Researcher: The target is SdhE, an FAD assembly factor from Pseudomonadota, and the site is a mostly helical surface with adjoining loops. The binder is a nanobody.

The target sequence is MVEDVELNRLFWHSRRGMLELDVLLVPFTKEVYATLNEVDRALYVRLLTCEDQDMFGWFMERSESEDPELQRMVRMILDRVQPK

The starting binder is EVQLLESGGGEVQPGGSLRLSCAASGFSVSNAALSWYRQAPGKQREWVSTITIAGNTFYAESVKGRFTISRDNAKNTLYLQMSSLRAEDTAVYYCAAFVWYYDESGTGPIRGFKYWGQGTLVTVKP

The two are predicted to dock like this:
Amino acid sequence: MVEDVELNRLFWHSRRGMLELDVLLVPFTKEVYATLNEVDRALYVRLLTCEDQDMFGWFMERSESEDPELQRMVRMILDRVQPK
Amino acid sequence: EVQLLESGGGEVQPGGSLRLSCAASGFSVSNAALSWYRQAPGKQREWVSTITIAGNTFYAESVKGRFTISRDNAKNTLYLQMSSLRAEDTAVYYCAAFVWYYDESGTGPIRGFKYWGQGTLVTVKP
Repeated sequence: MVEDVELNRLFWHSRRGMLELDVLLVPFTKEVYATLNEVDRALYVRLLTCEDQDMFGWFMERSESEDPELQRMVRMILDRVQPK
Repeated sequence: EVQLLESGGGEVQPGGSLRLSCAASGFSVSNAALSWYRQAPGKQREWVSTITIAGNTFYAESVKGRFTISRDNAKNTLYLQMSSLRAEDTAVYYCAAFVWYYDESGTGPIRGFKYWGQGTLVTVKP
């Protein structure tokens, strides 16, 4: 079970002040994070430590992360927002 | 429901100009992050430009100084003004919108979706 304190901390870290990141990260934190296994939870937390400009480039699909685990998490987030 | 419809493509001489339009329906362009991408024959799709909700603009290095992204909220339309066109700019140009919503409690955005237009062809002749 994910604690309220952990979710609240992640919510704060998800709010980047760049709306294009916020609209991807905040819903993922609220809706998906608690359903992830421990490995993927830790990976998401690590993604949130990245620089906004790096994440912007990844989420706009301008570039890919050189870290294959981070790129896997980026893809998971992006796949979620595609219409079926 | 959500639709993006590009227009304004065509044939142009090197050094020429074109203005692409992307008419949006089913959402307000003021509530979306809006981008242009392009795909040349046999190549992968390439990001061209983004305009954020706050109005900040970003460009791929290859088009910086030559292309201008803008939007008209009253017409619900995204634009790409292209000038100093080169042969390497030949591609099908796509607009894309990332559309999201806020819950009624105001705690932040809820999940959105990325939508794509059908593309408009730009050909820069030799």

How do they meet?

Modeller: All structures and outcomes here are computed predictions, not assay measurements. Numbering runs sequentially along each chain, with no antibody scheme. The target presents hydrophobic residues, including L19, V23, L24, F56, M60 and V81, among charged ones such as E20, E61, R62 and R80. The binder's CDR3 lies against L19, V23, L24 and V81, its CDR2 meets L19, E20 and F56, and its framework reaches M60, E61 and R62. This design is our initial baseline, and every mutation is in the binder.

Researcher: Would R111->W make the binder better?

Modeller: Probably not; it looks worse in the prediction. R111, in CDR3, rests against the target's R80 despite their like charges. Tryptophan removes that repulsion but adds a bulky ring, and the variant cannot be placed reliably on the target, so the cause is unclear.

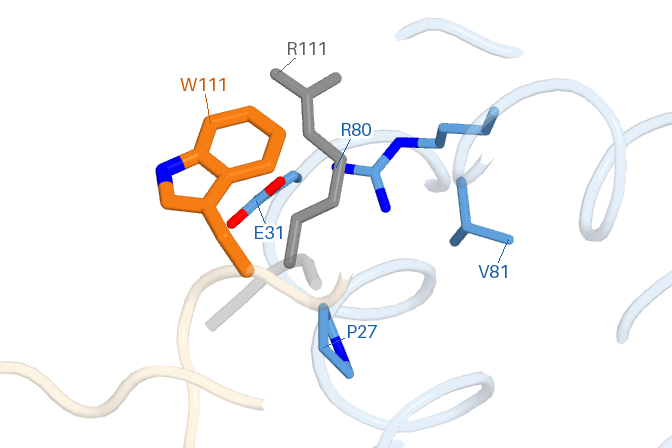
R111->W laid onto the earlier pose, with the old side chain gray, the new one orange, and target P27, E31, R80 and V81 blue. Each close-up shows one of several predicted models, with close polar atoms joined by dashes; some don't hold up in repeat predictions, and the text doesn't count them.

Researcher: What's the effect of T52->K + Y115->M on binding?

Modeller: Negative, by prediction. T52 in CDR2 touches the target's E20, and Y115 in CDR3 lies against its P83. A lysine might seem a natural partner for E20, but no dependable pose emerges to support that pairing, and either mutation could be responsible.

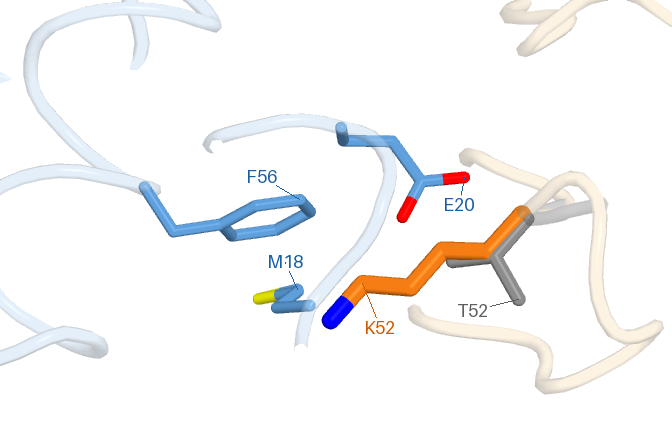
T52->K laid onto the earlier pose, near target M18, E20 and F56.

Researcher: Is R111->L + Y115->E expected to increase affinity?

Modeller: No; a decrease is expected. These CDR3 mutations replace the positive charge beside the target's R80 and the ring against its P83. The variant's placement is uncertain, so I cannot say what the new side chains touch or which one matters.

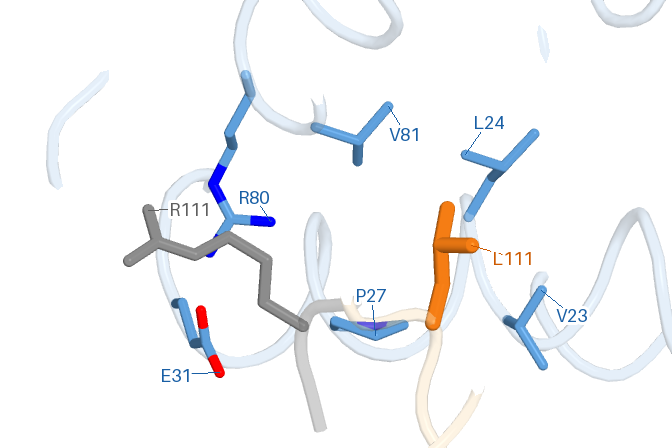
R111->L laid onto the earlier pose, near target P27, E31 and R80.

Researcher: Should I expect Y102->V to leave binding intact, or change it?

Modeller: Expect a change for the worse. Y102 in CDR3 only grazes the target's L19, yet with valine the complex has no well-defined arrangement. That faint contact doesn't explain the loss; perhaps the tyrosine supports the loop's shape.

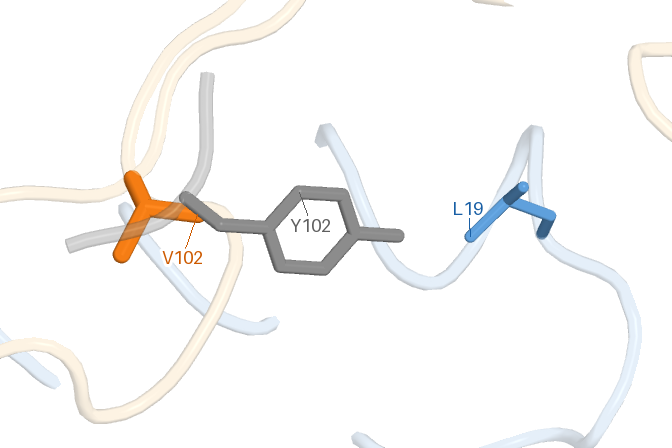
Y102->V laid onto the earlier pose, near target L19.

Researcher: Judge the F98->L + R111->L variant: does binding drop?

Modeller: No, predicted binding holds about steady. In CDR3, F98 contacts the target's V23, L24 and V81, and leucine keeps V23 and L24. L111 gives up the target's R80 without finding a stable partner. The mutations could each be neutral or could offset one another. The starting design remains the baseline.

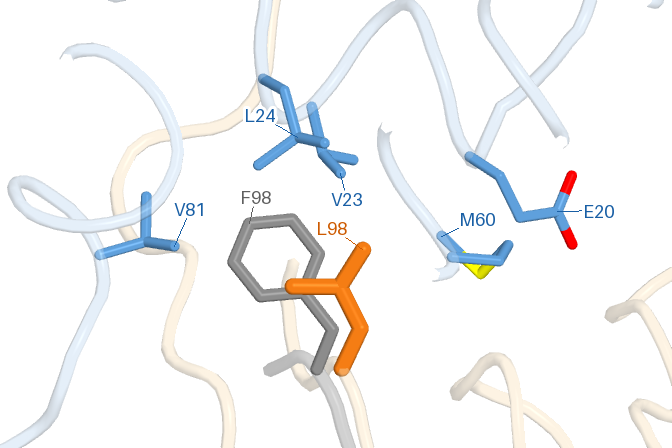
F98->L among target E20, V23, L24, M60 and V81.

Researcher: Would W100->V make the binder better?

Modeller: Probably, yes; predicted binding improves. Tryptophan at this CDR3 position touches the target's L19 and V23, while valine keeps only V23. Elsewhere, the target's E20 trades its contact with binder T52 for packing against I53 and F98, and binder F58 reaches the target's R62. A smaller side chain may let its neighbours settle more comfortably. This variant becomes the baseline.

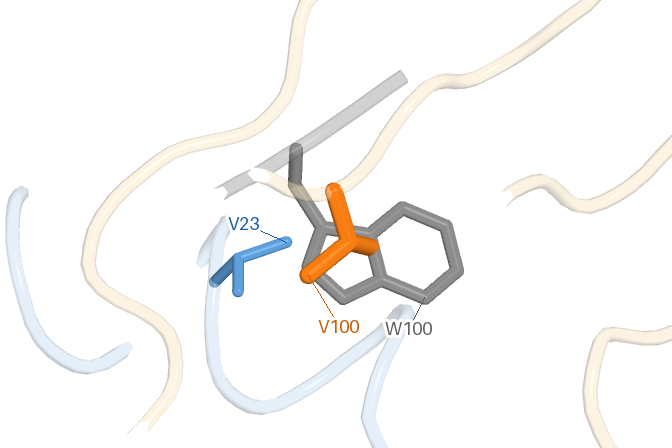
W100->V beside target V23, with the old binder laid onto the new pose.

Researcher: What's the effect of F98->L alone on this baseline?

Modeller: Positive, and the predicted gain is large. Phenylalanine touches the target's E20, V23, L24, M60 and V81, and leucine only E20 and L24. However, binder R111 now meets target P27, binder G112 makes a backbone-to-backbone hydrogen bond with target V23, and binder W116 hydrogen-bonds to target Q82. The ring may have been holding the loop away from these partners. The earlier, neutral trial with L98 also had W100 and L111, so the benefit seems to depend on context. L98 joins V100 in the baseline.

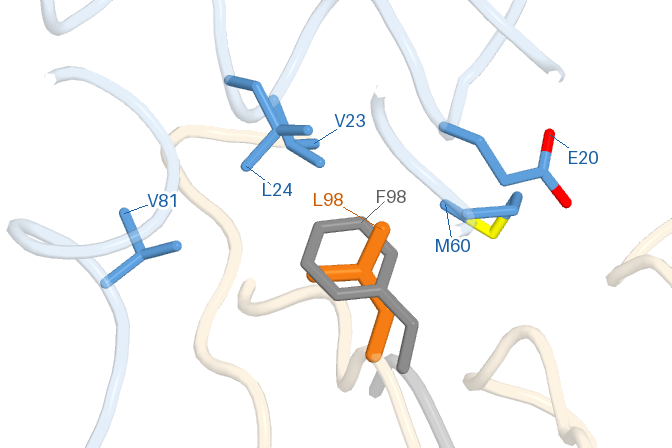
F98->L with target E20, V23, L24, M60 and V81.

Researcher: Is P109->V expected to increase affinity?

Modeller: No; it is expected to fall. P109 in CDR3 sits against the target's L19. Valine instead meets its P27 and K30, while binder L98 and I110 pick up target V23. Proline restricts the backbone, so replacing it may let the loop shift into a less favorable position, even with new contacts.

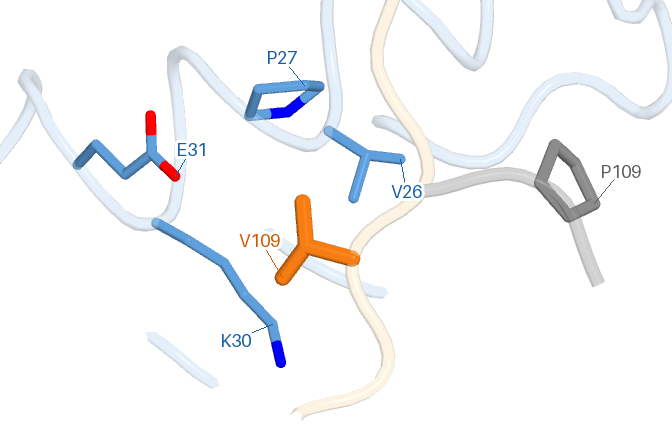
P109->V near target V26, P27, K30 and E31, with the old binder laid onto the new pose.

Researcher: Should I expect L98->Y to leave binding intact, or change it?

Modeller: Change it, and much for the worse in the prediction. Leucine fits against the target's E20 and L24, whereas the tyrosine variant has no trustworthy pose. Since phenylalanine also does poorly in this background, an aromatic ring is plausibly too bulky here.

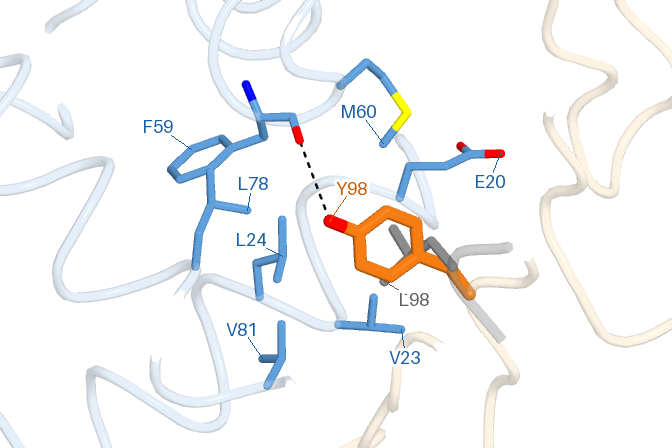
L98->Y amid target E20, L24, F59, M60 and L78.

Researcher: Judge the F58->E variant: does binding drop?

Modeller: No, it is predicted to stay about level. F58 in CDR2 leans on the target's F56, while glutamate forms a salt bridge with its R62. Aromatic packing and a charge pair appear to be a roughly even trade. The baseline keeps F58.

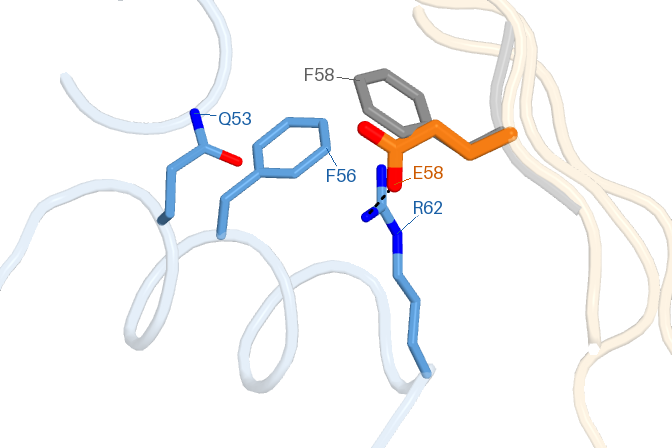
F58->E beside target Q53, F56 and R62.

Researcher: Would F58->E + K114->F make the binder better?

Modeller: Probably, yes; modelled binding is stronger. E58 again exchanges the target's F56 for R62. In CDR3, K114 has a salt bridge to the target's E61, touches Q82 and makes a backbone hydrogen bond with V81. Phenylalanine sacrifices the salt bridge, keeps the rest, and nestles among the target's L24, M60, L78 and V81, although binder Y115 loses target P83. Because F58->E alone is neutral, the gain probably comes from the ring covering that hydrophobic patch. Both mutations enter the baseline.

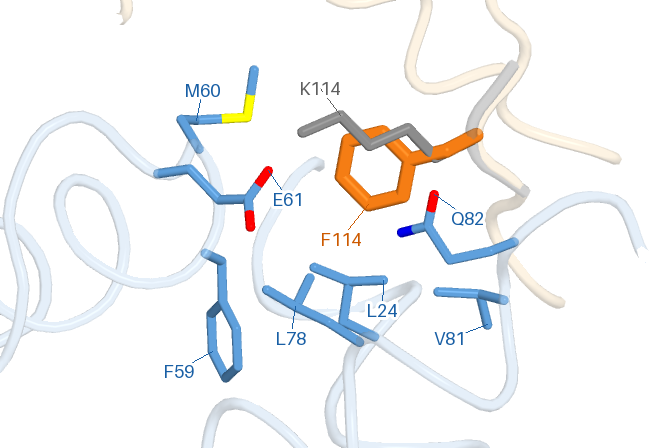
K114->F among target L24, M60, E61, L78, V81 and Q82.

Researcher: What does R111->L + F113->R do to binding?

Modeller: The predicted effect is negative. In this baseline's CDR3, R111 touches the target's P27 and pairs with E31, though still near R80, and F113 lies along the target's V81, Q82 and P83. Both replacements make only glancing contact. Binder V100 also loses target L19, and binder F114 loses target L24. The trial doesn't separate the cost of the salt bridge from that of the packing.

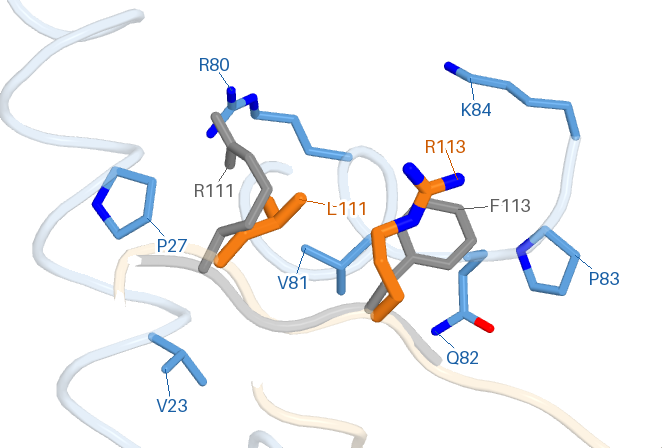
R111->L + F113->R near target P27, R80, V81, Q82 and P83.

Researcher: Is S35->D expected to increase affinity?

Modeller: No; a decrease is expected. Serine and aspartate at this CDR1 position both just brush the target's M60, and binder F114 loses its contact with target Q82. The contacts explain little, though an unpaired charge near a hydrophobic side chain may be costly.

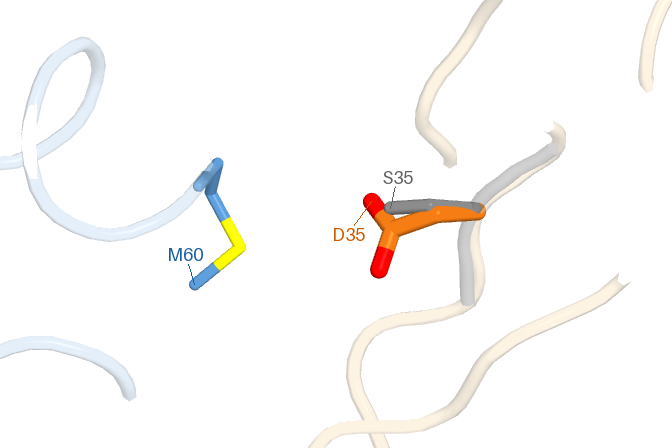
S35->D beside target M60.

Researcher: Should I expect G112->K to leave binding intact, or change it?

Modeller: Expect it to become far worse. G112 in CDR3 hydrogen-bonds to the backbone of the target's V23, and with lysine no convincing bound arrangement appears. Having no side chain probably lets glycine approach closely or bend the loop as that bond requires.

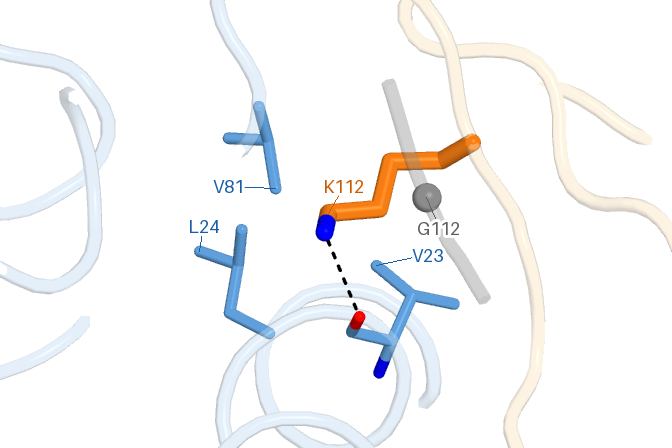
G112->K near target V23, L24 and V81.

Researcher: Judge the L98->I variant: does binding drop?

Modeller: Yes, predicted binding drops sharply. Isoleucine touches the target's M60 in place of E20 and L24. Binder F113 also loses target Q82 and P83, while binder Y115 regains P83. Isoleucine is the same size as leucine but branches nearer the backbone, which suggests that shape matters here as well as bulk.

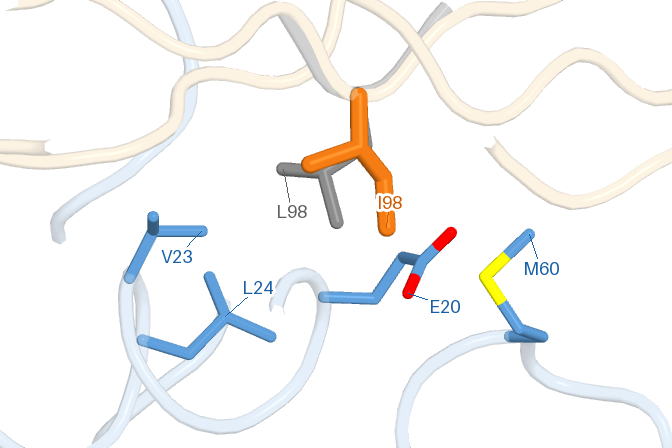
L98->I among target E20, V23, L24 and M60.

Researcher: Would V100->R make the binder better?

Modeller: Probably not; the prediction looks worse. In the current baseline, valine touches the target's L19 and V23, and arginine keeps only V23. Binder P109 moves from target L19 to K30, while binder L98 and I110 gain target V23. As with tryptophan, a large side chain may displace the loop, and a charge seems ill suited to these nonpolar neighbours.

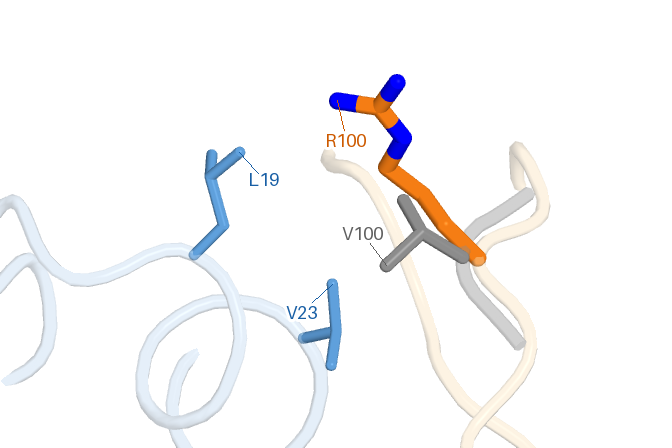
V100->R beside target L19 and V23.

Researcher: What's the effect of L98->F + G112->V on binding?

Modeller: Strongly negative, as modelled. F98 adds the target's V23 and M60 to its E20 and L24 contacts, and V112 presses on target V23 and V81 without glycine's backbone hydrogen bond. Binder R45 loses its salt bridge to target E61, and binder V100 and P109 both leave target L19. The extra bulk may push the binder out of position, though neither mutation's share is isolated here.

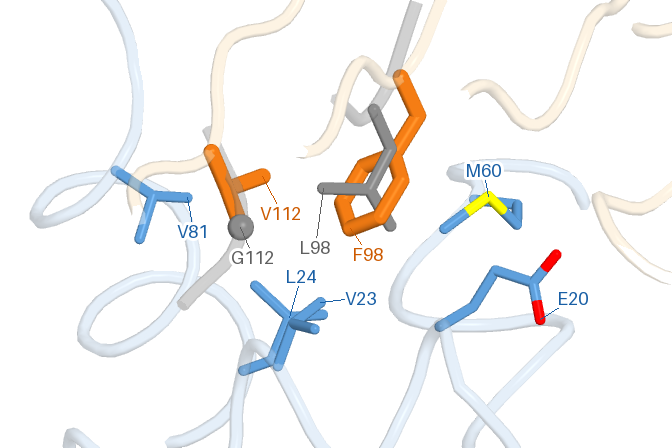
L98->F + G112->V among target E20, V23, L24, M60 and V81.

Researcher: Which design comes out best overall?

Modeller: The one carrying F58->E + F98->L + W100->V + K114->F. It is predicted to bind far better than the start, with a confidently modelled interface.

Its sequence is EVQLLESGGGEVQPGGSLRLSCAASGFSVSNAALSWYRQAPGKQREWVSTITIAGNTEYAESVKGRFTISRDNAKNTLYLQMSSLRAEDTAVYYCAALVVYYDESGTGPIRGFFYWGQGTLVTVKP

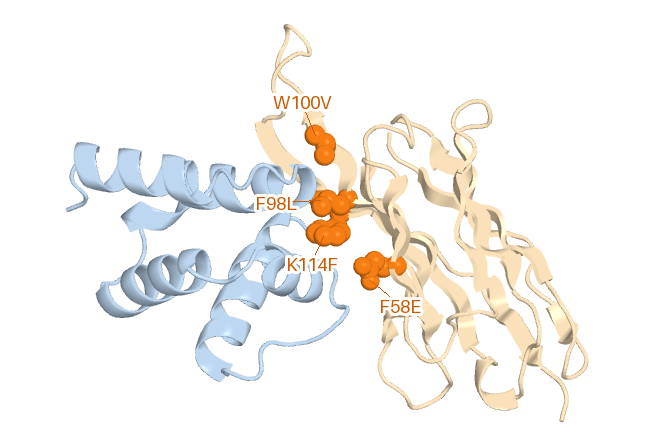
The whole final complex, with the target pale blue, the binder pale orange and the side chains that differ from the start as orange spheres.

Researcher: What does this target want from a binder?

Modeller: The predictions favor a CDR3 that fits closely over its hydrophobic surface. That means leucine at 98 against the target's E20 and L24, a compact valine at 100 against L19 and V23, and phenylalanine at 114 among L24, M60, L78 and V81. They also favor keeping binder P109 and G112, probably for loop shape and the backbone bond to target V23, and Y102, for less obvious reasons. Binder R111 pairs with target E31 and binder F113 covers target V81 to P83, though their separate contributions in this design are unresolved.

Around that core, binder I53 holds the target's L19 and E20, while framework Y37, R45 and W47 meet its M60, E61 and R62 respectively. Binder position 58 accepts either phenylalanine or glutamate.

The predictions disfavor aromatic rings or isoleucine at 98, large side chains at 100, replacing the glycine at 112, and aspartate at 35. They favor side chains that let the whole loop sit well, even when a bulkier one would touch more of the target.